Editing a minibinder against UPF0301 protein D6761_12000

Target, UPF0301 protein D6761_12000: MTDEPQTTSLAPGFLVSVPQLQDPNFDHAVVFLIAHGEEGAFGLTVNRRADVDLEDVLDELELPAADHANGEVLLGGPVEPGRGFLLHGGDTPLPGAETVGDGIHLSGEPETLRLAVAGATPFRLCLGYAGWGPGQLEAEFTQGAWLTAPAAPRYLFELPVNQVWERVLRDIGIDPATIRLSDDGPAN

Starting binder, 64 residues: MPPIRLSRRLLIRVYERMALLYLEFVAARGAEPSIDEFRRHYPSGELSREEKLEILRRMAEAQQ

The two are predicted to dock like this:
Amino acid sequence: MTDEPQTTSLAPGFLVSVPQLQDPNFDHAVVFLIAHGEEGAFGLTVNRRADVDLEDVLDELELPAADHANGEVLLGGPVEPGRGFLLHGGDTPLPGAETVGDGIHLSGEPETLRLAVAGATPFRLCLGYAGWGPGQLEAEFTQGAWLTAPAAPRYLFELPVNQVWERVLRDIGIDPATIRLSDDGPAN
Amino acid sequence: MPPIRLSRRLLIRVYERMALLYLEFVAARGAEPSIDEFRRHYPSGELSREEKLEILRRMAEAQQ
Repeated sequence: MTDEPQTTSLAPGFLVSVPQLQDPNFDHAVVFLIAHGEEGAFGLTVNRRADVDLEDVLDELELPAADHANGEVLLGGPVEPGRGFLLHGGDTPLPGAETVGDGIHLSGEPETLRLAVAGATPFRLCLGYAGWGPGQLEAEFTQGAWLTAPAAPRYLFELPVNQVWERVLRDIGIDPATIRLSDDGPAN
Repeated sequence: MPPIRLSRRLLIRVYERMALLYLEFVAARGAEPSIDEFRRHYPSGELSREEKLEILRRMAEAQQ
């Protein structure tokens, strides 16, 4: 795409945390990185439950519930934890959504959530987000805090959230037991 | 169209979940929780220091 940053854009894709990352927000985390450039980066953690019932969120937003709703509520990250970001699957974005990966669409709008619920579209409602300032993600990556992996809708919408971290690692050829034994790289 | 945004009641439940995860993180490492460390990792200003402290303390009492 002609919008490629001149250097090492990691978006879109997964960031997979490694044990030496000493941040409670990202212990065994998989982050869907949506934007990455010189001003910083933006992503959503996709494998941590919020333990907030979807029905409670729908009720507060005055949106109808549906027994066939195909989604749940996640902790997307520590920034603005009351703000919701909808990730949904399927071939095309629902009204109000934008495609941010192959089969992955993003919206911040309640109407998109209503449509996903009503249509049983697979979705995850992420509360809050992960943000990085200028140069921050690059430094963490160089220090060995993150691995990269291709993002795919099956990890977002089809796996139990507690299996995602290990499954992404195994799919890129990394044994999770081996990675917990890895040493940090030196600072650049 | 206004964005998806939770009421304060549900926001507090999200902070309760984040506090539990923080407490599990520090316990697994043999460390003690602190309000200053919690605020550093969860810096959004929607709740005050005192509200975050109350949540952290309450979740520590409820843990186990």

The site included a hydrophobic patch (target V57, P110, L113, L125, L127), acidic residues (D51, D56, E60) and loops at Q22–N25 and P78–R83. All structures were computed, so every binding effect is a prediction rather than a measurement. Each round edited the parent sequence, the best binder so far.

Round 1. L11→F/L21→M changed two residues in the binder's first helix: L11 lay against target P81, and L21 grazed target R48 and L75. The variant was predicted to lose much of its affinity. No reliable pose emerged; a rigid phenyl ring may have crowded P81.

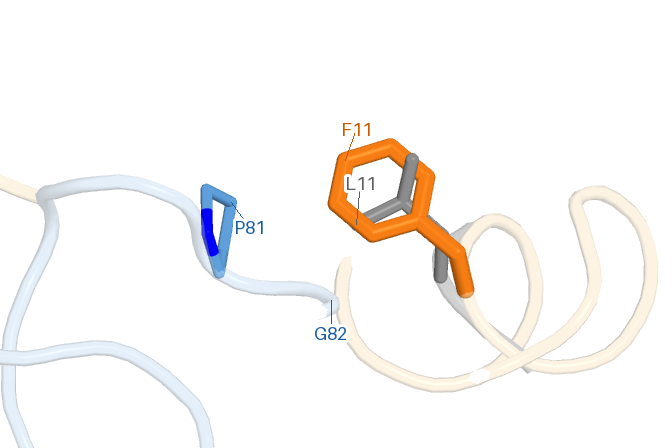
L11→F near target P81 and G82, with the old side chain gray, the new one orange and target residues blue. These views use one predicted model apiece and draw its polar contacts as dashes; the text follows the consensus of the predictions, so the two can differ.

Round 2. R5→M/L10→V replaced a loop arginine that paired with target E80, near like-charged R83, and a first-helix leucine resting on target D56, V57 and E60. The modelled complex was likely far looser than the parent's. Its geometry was uncertain, but methionine cannot form the salt bridge, and valine is shorter and less suited to helices.

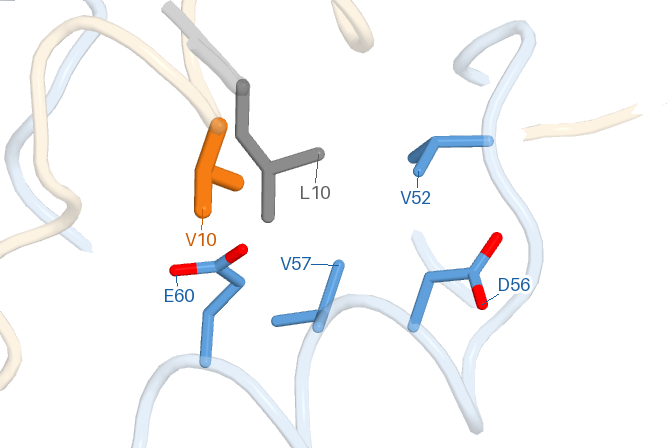
L10→V near target V52, D56, V57 and E60.

Round 3. V14→R/Y15→R altered first-helix neighbors: V14 brushed target V52, L75, P81 and L127, while Y15 leaned on P81. A large affinity loss was expected. The model found no dependable placement, perhaps because two long, charged side chains faced a nonpolar surface.

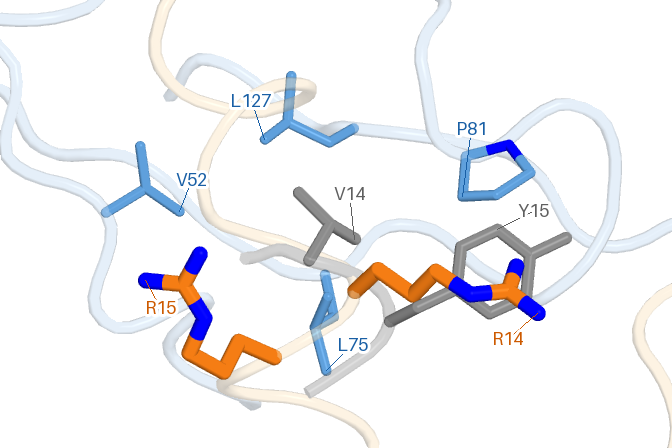
V14→R/Y15→R laid onto the parent's pose, near target V52, L75, P81 and L127.

Round 4. P3→H/L6→Y edited the binder's opening loop. P3 skimmed target G108 and P110; L6 nestled against target V57, G82 and L127, with a backbone hydrogen bond to G82. Predicted binding deteriorated sharply. New contacts were unresolved, though tyrosine may have been too large and polar for the leucine's niche.

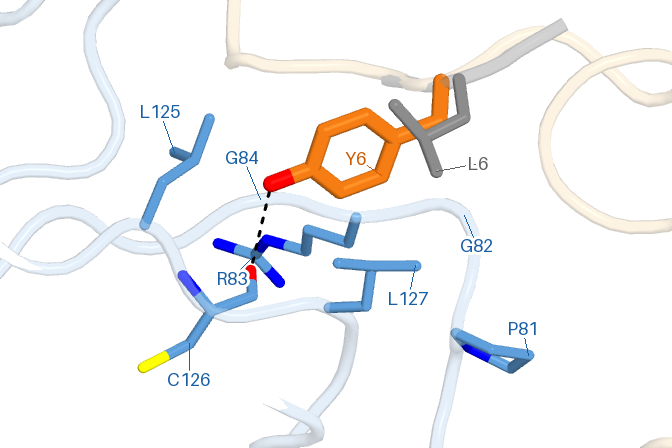
L6→Y near target G82, L125 and L127.

Round 5. L10→R/R13→W replaced the leucine on target V57 and a first-helix arginine that bonded to target D56 and the D51 backbone. By the model's reckoning, this was a much weaker binder. No trustworthy pose remained. Losing either leucine's fit or arginine's salt bridge could have been responsible.

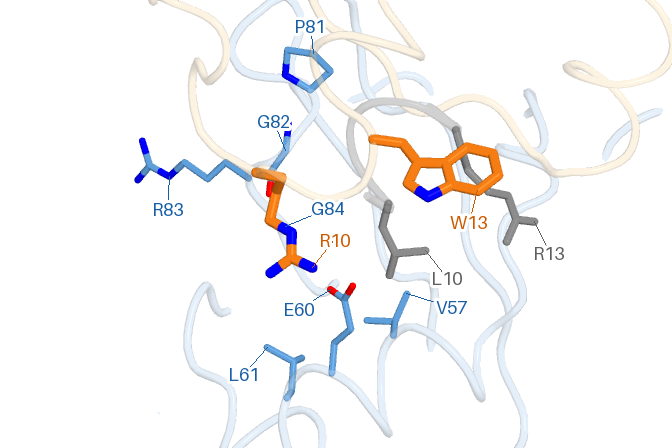
L10→R/R13→W laid onto the parent's pose, near target V57, E60 and P81.

Round 6. R29→W/S44→E changed a first-helix arginine paired with target D27 and a loop serine hydrogen-bonded to the backbone of target P78 and E80. The variant lost predicted affinity. W29 settled against target Q22 and D184–P186, while E44 held no lasting contact. The new packing apparently did not repay the lost polar bonds; glutamate cannot donate serine's hydrogen bond.

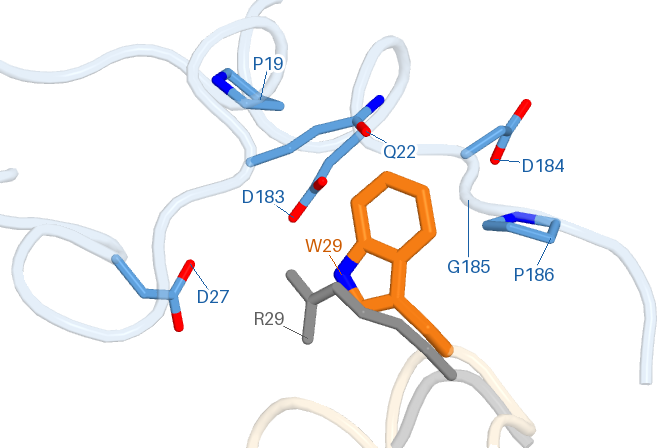
R29→W near target Q22, D27 and D184–P186.

Round 7. Y15→V/Y42→R replaced the helix tyrosine on target P81 and a loop tyrosine on target N25. The computed complex was likely much looser than the parent's. The pose was unsettled; either ring may have supplied a flat packing surface that its replacement lacked.

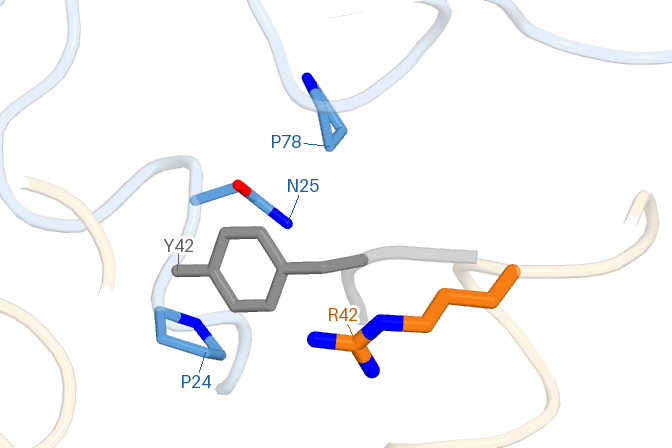
Y42→R laid onto the parent's pose, near target P24, N25 and P78.

Round 8. L10→Y/Y22→W enlarged two first-helix residues, which touched target D56, V57 and E60, and target P24, respectively. Affinity was expected to fall steeply. No credible pose formed. Position 10 may need leucine's particular shape, although W22 could also have interfered.

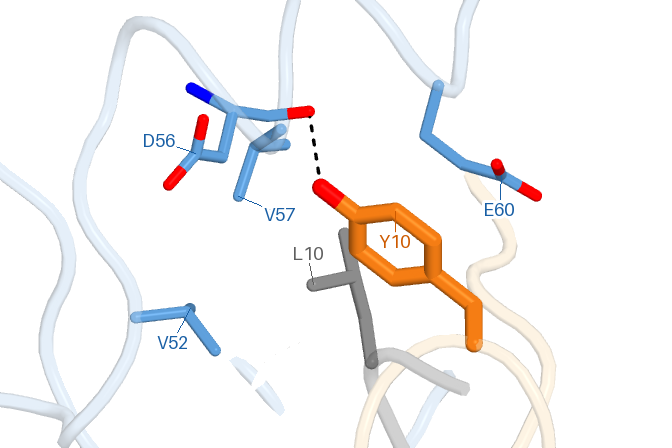
L10→Y near target V52, D56, V57 and E60.

Round 9. R13→L/E46→D replaced the arginine bonded to target D51 and D56 and shortened a loop glutamate lying against target E80. Modelled binding probably deteriorated greatly. Contacts could not be assigned, but leucine, like tryptophan earlier, offered no positive charge to those aspartates.

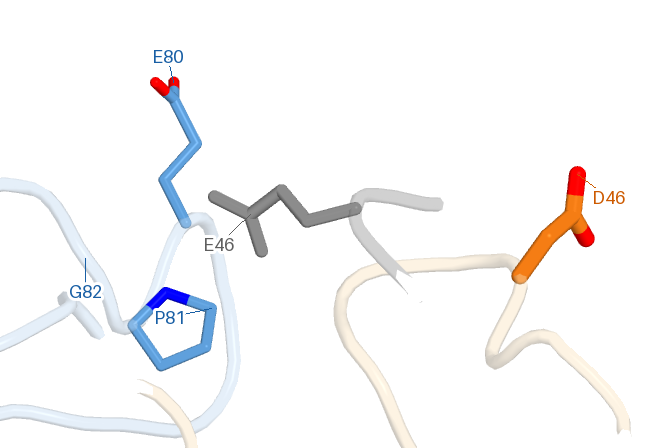
E46→D laid onto the parent's pose, near target E80, P81 and G82.

Round 10. L10→F/E46→P revisited the leucine beside target V57 and the glutamate beside target E80. The model judged the variant a far weaker binder and could not place it reliably. Smaller, charged and aromatic replacements for L10 had now all fared badly, suggesting a snug fit, though each came with another edit; here proline may have distorted the loop.

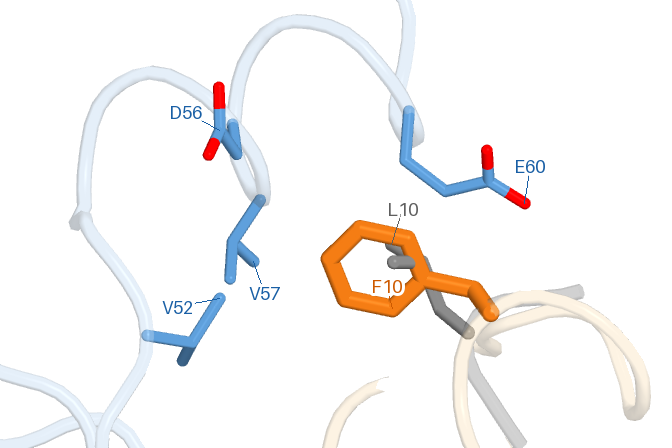
L10→F near target V52, D56, V57 and E60.

Round 11. M1→P/S7→G edited the opening loop. M1 touched target E109 and E111, while S7 lay against target E60 and hydrogen-bonded to it through both side chain and backbone. The variant gained predicted affinity and became the parent sequence. P1 still touched E109, and G7 kept only the backbone bond to E60. Fewer contacts did not explain the gain; glycine may have eased the turn into the helix.

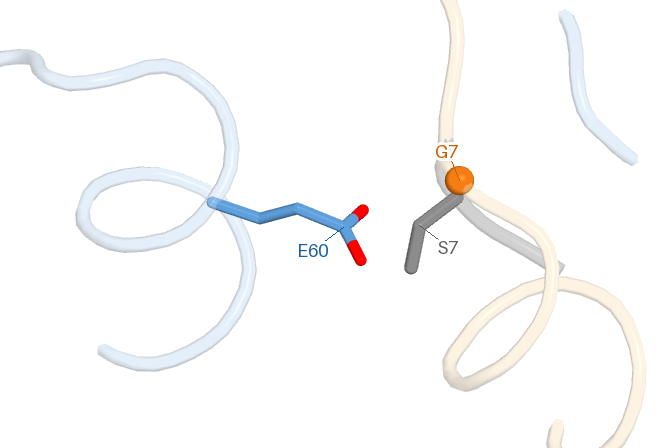
S7→G beside target E60.

Round 12. R13→D/Y42→L changed an arginine that now only brushed target D51 and V52, and a tyrosine that hydrogen-bonded to target N25 and rested on N25 and P78. The predicted complex was likely far looser than the parent's. No firm pose emerged. Aspartate may have been repelled by the acidic patch, and leucine lacked tyrosine's ring and hydroxyl.

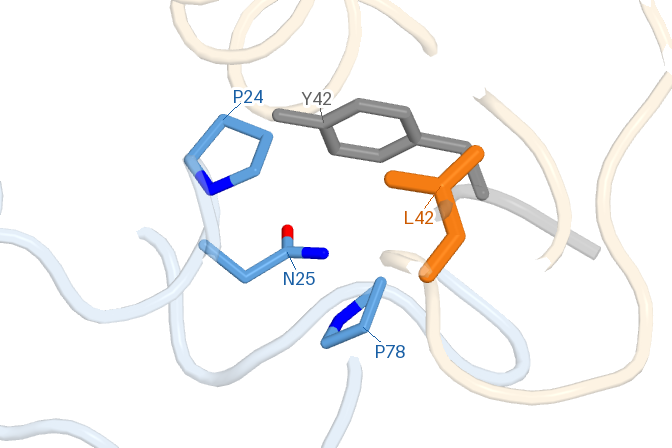
Y42→L laid onto the parent's pose, near target P24, N25 and P78.

Round 13. R9→V/L21→W altered the first helix. R9, initially paired with target E60, no longer held a persistent contact; L21 grazed target R48 and L75. The variant was expected to lose considerable affinity. Its placement was unreliable, and such faint parental contacts explained little, although tryptophan's bulk or valine's poor helix propensity might have mattered.

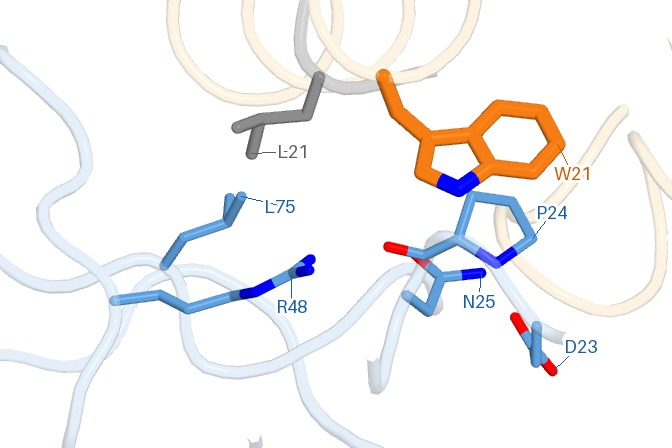
L21→W laid onto the parent's pose, near target P24, R48 and L75.

Round 14. V26→A/H41→Y changed a first-helix valine with no regular target contact and a second-helix histidine that lay on target D23 and P24, hydrogen-bonding to D23 and, through its backbone, to N25. Predicted binding improved, and both edits were carried forward. Y41 kept the packing and the N25 bond but traded the D23 bond for one to the target Q22 backbone; A26 stayed clear. Binder Y42 gained contact with P24 as Y22 lost it, and F25 left target D27. Tyrosine's longer reach may have suited this loop, though alanine could have helped the helix.

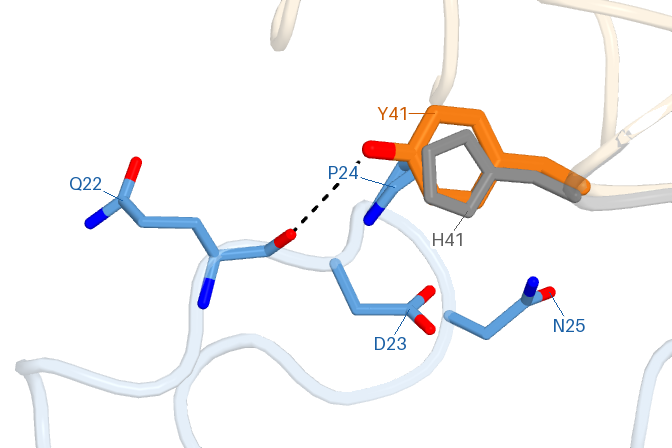
H41→Y against target Q22, D23, P24 and N25.

Round 15. M18→Q/L21→I edited the first helix, where M18 rested on target L75 and P81, and L21 skimmed target P24, R48 and L75. By the model's reckoning, the variant bound about as well as the parent sequence, which was retained. Q18 only brushed target G77, P78 and P81, while I21 met P24 and binder R17 met L75. These gains may have offset the lost methionine packing.

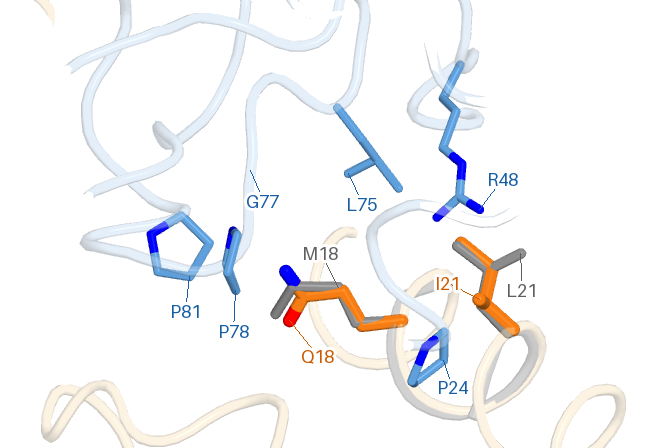
M18→Q/L21→I near target P24, L75, P78 and P81.

The best design carried M1→P/S7→G/V26→A/H41→Y and was predicted to bind better than the start, with a confidently modelled interface.

Final binder: PPPIRLGRRLLIRVYERMALLYLEFAAARGAEPSIDEFRRYYPSGELSREEKLEILRRMAEAQQ

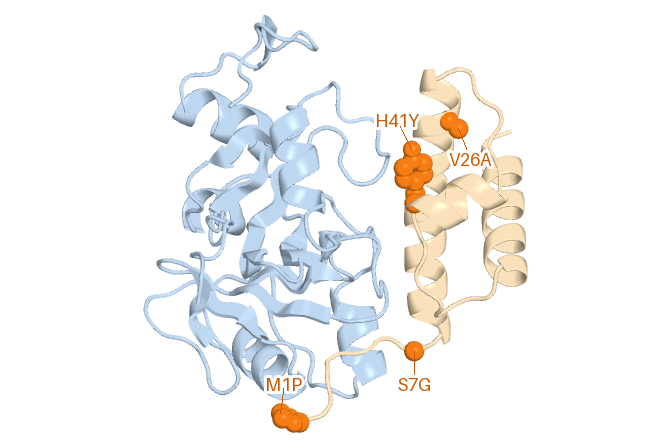
The final complex, with the target pale blue, the binder pale orange and side chains differing from the start as orange spheres.

Because edits came in pairs, preferences at single positions remained inferences. The predictions favored aliphatic binder residues I4, L6 and L10 on the target's hydrophobic patch, with backbone bonds from positions 4, 6 and 7 to target G84/G108, G82 and E60. Binder L11, Y15 and M18 covered target P81, though M18 appeared replaceable alongside L21→I. Arginines at 5, 13 and 17 matched target E80, D56 and D51. Aromatic F25, Y41 and Y42 suited the target's Q22–N25 loop, and S44 supplied a small hydrogen-bond donor to the E80 backbone. The predictions disfavored pairs of edits that resized L6, L10 or L11, put charge on the nonpolar face, removed R5, R13 or R29, or gave up the rings of Y15 or Y42.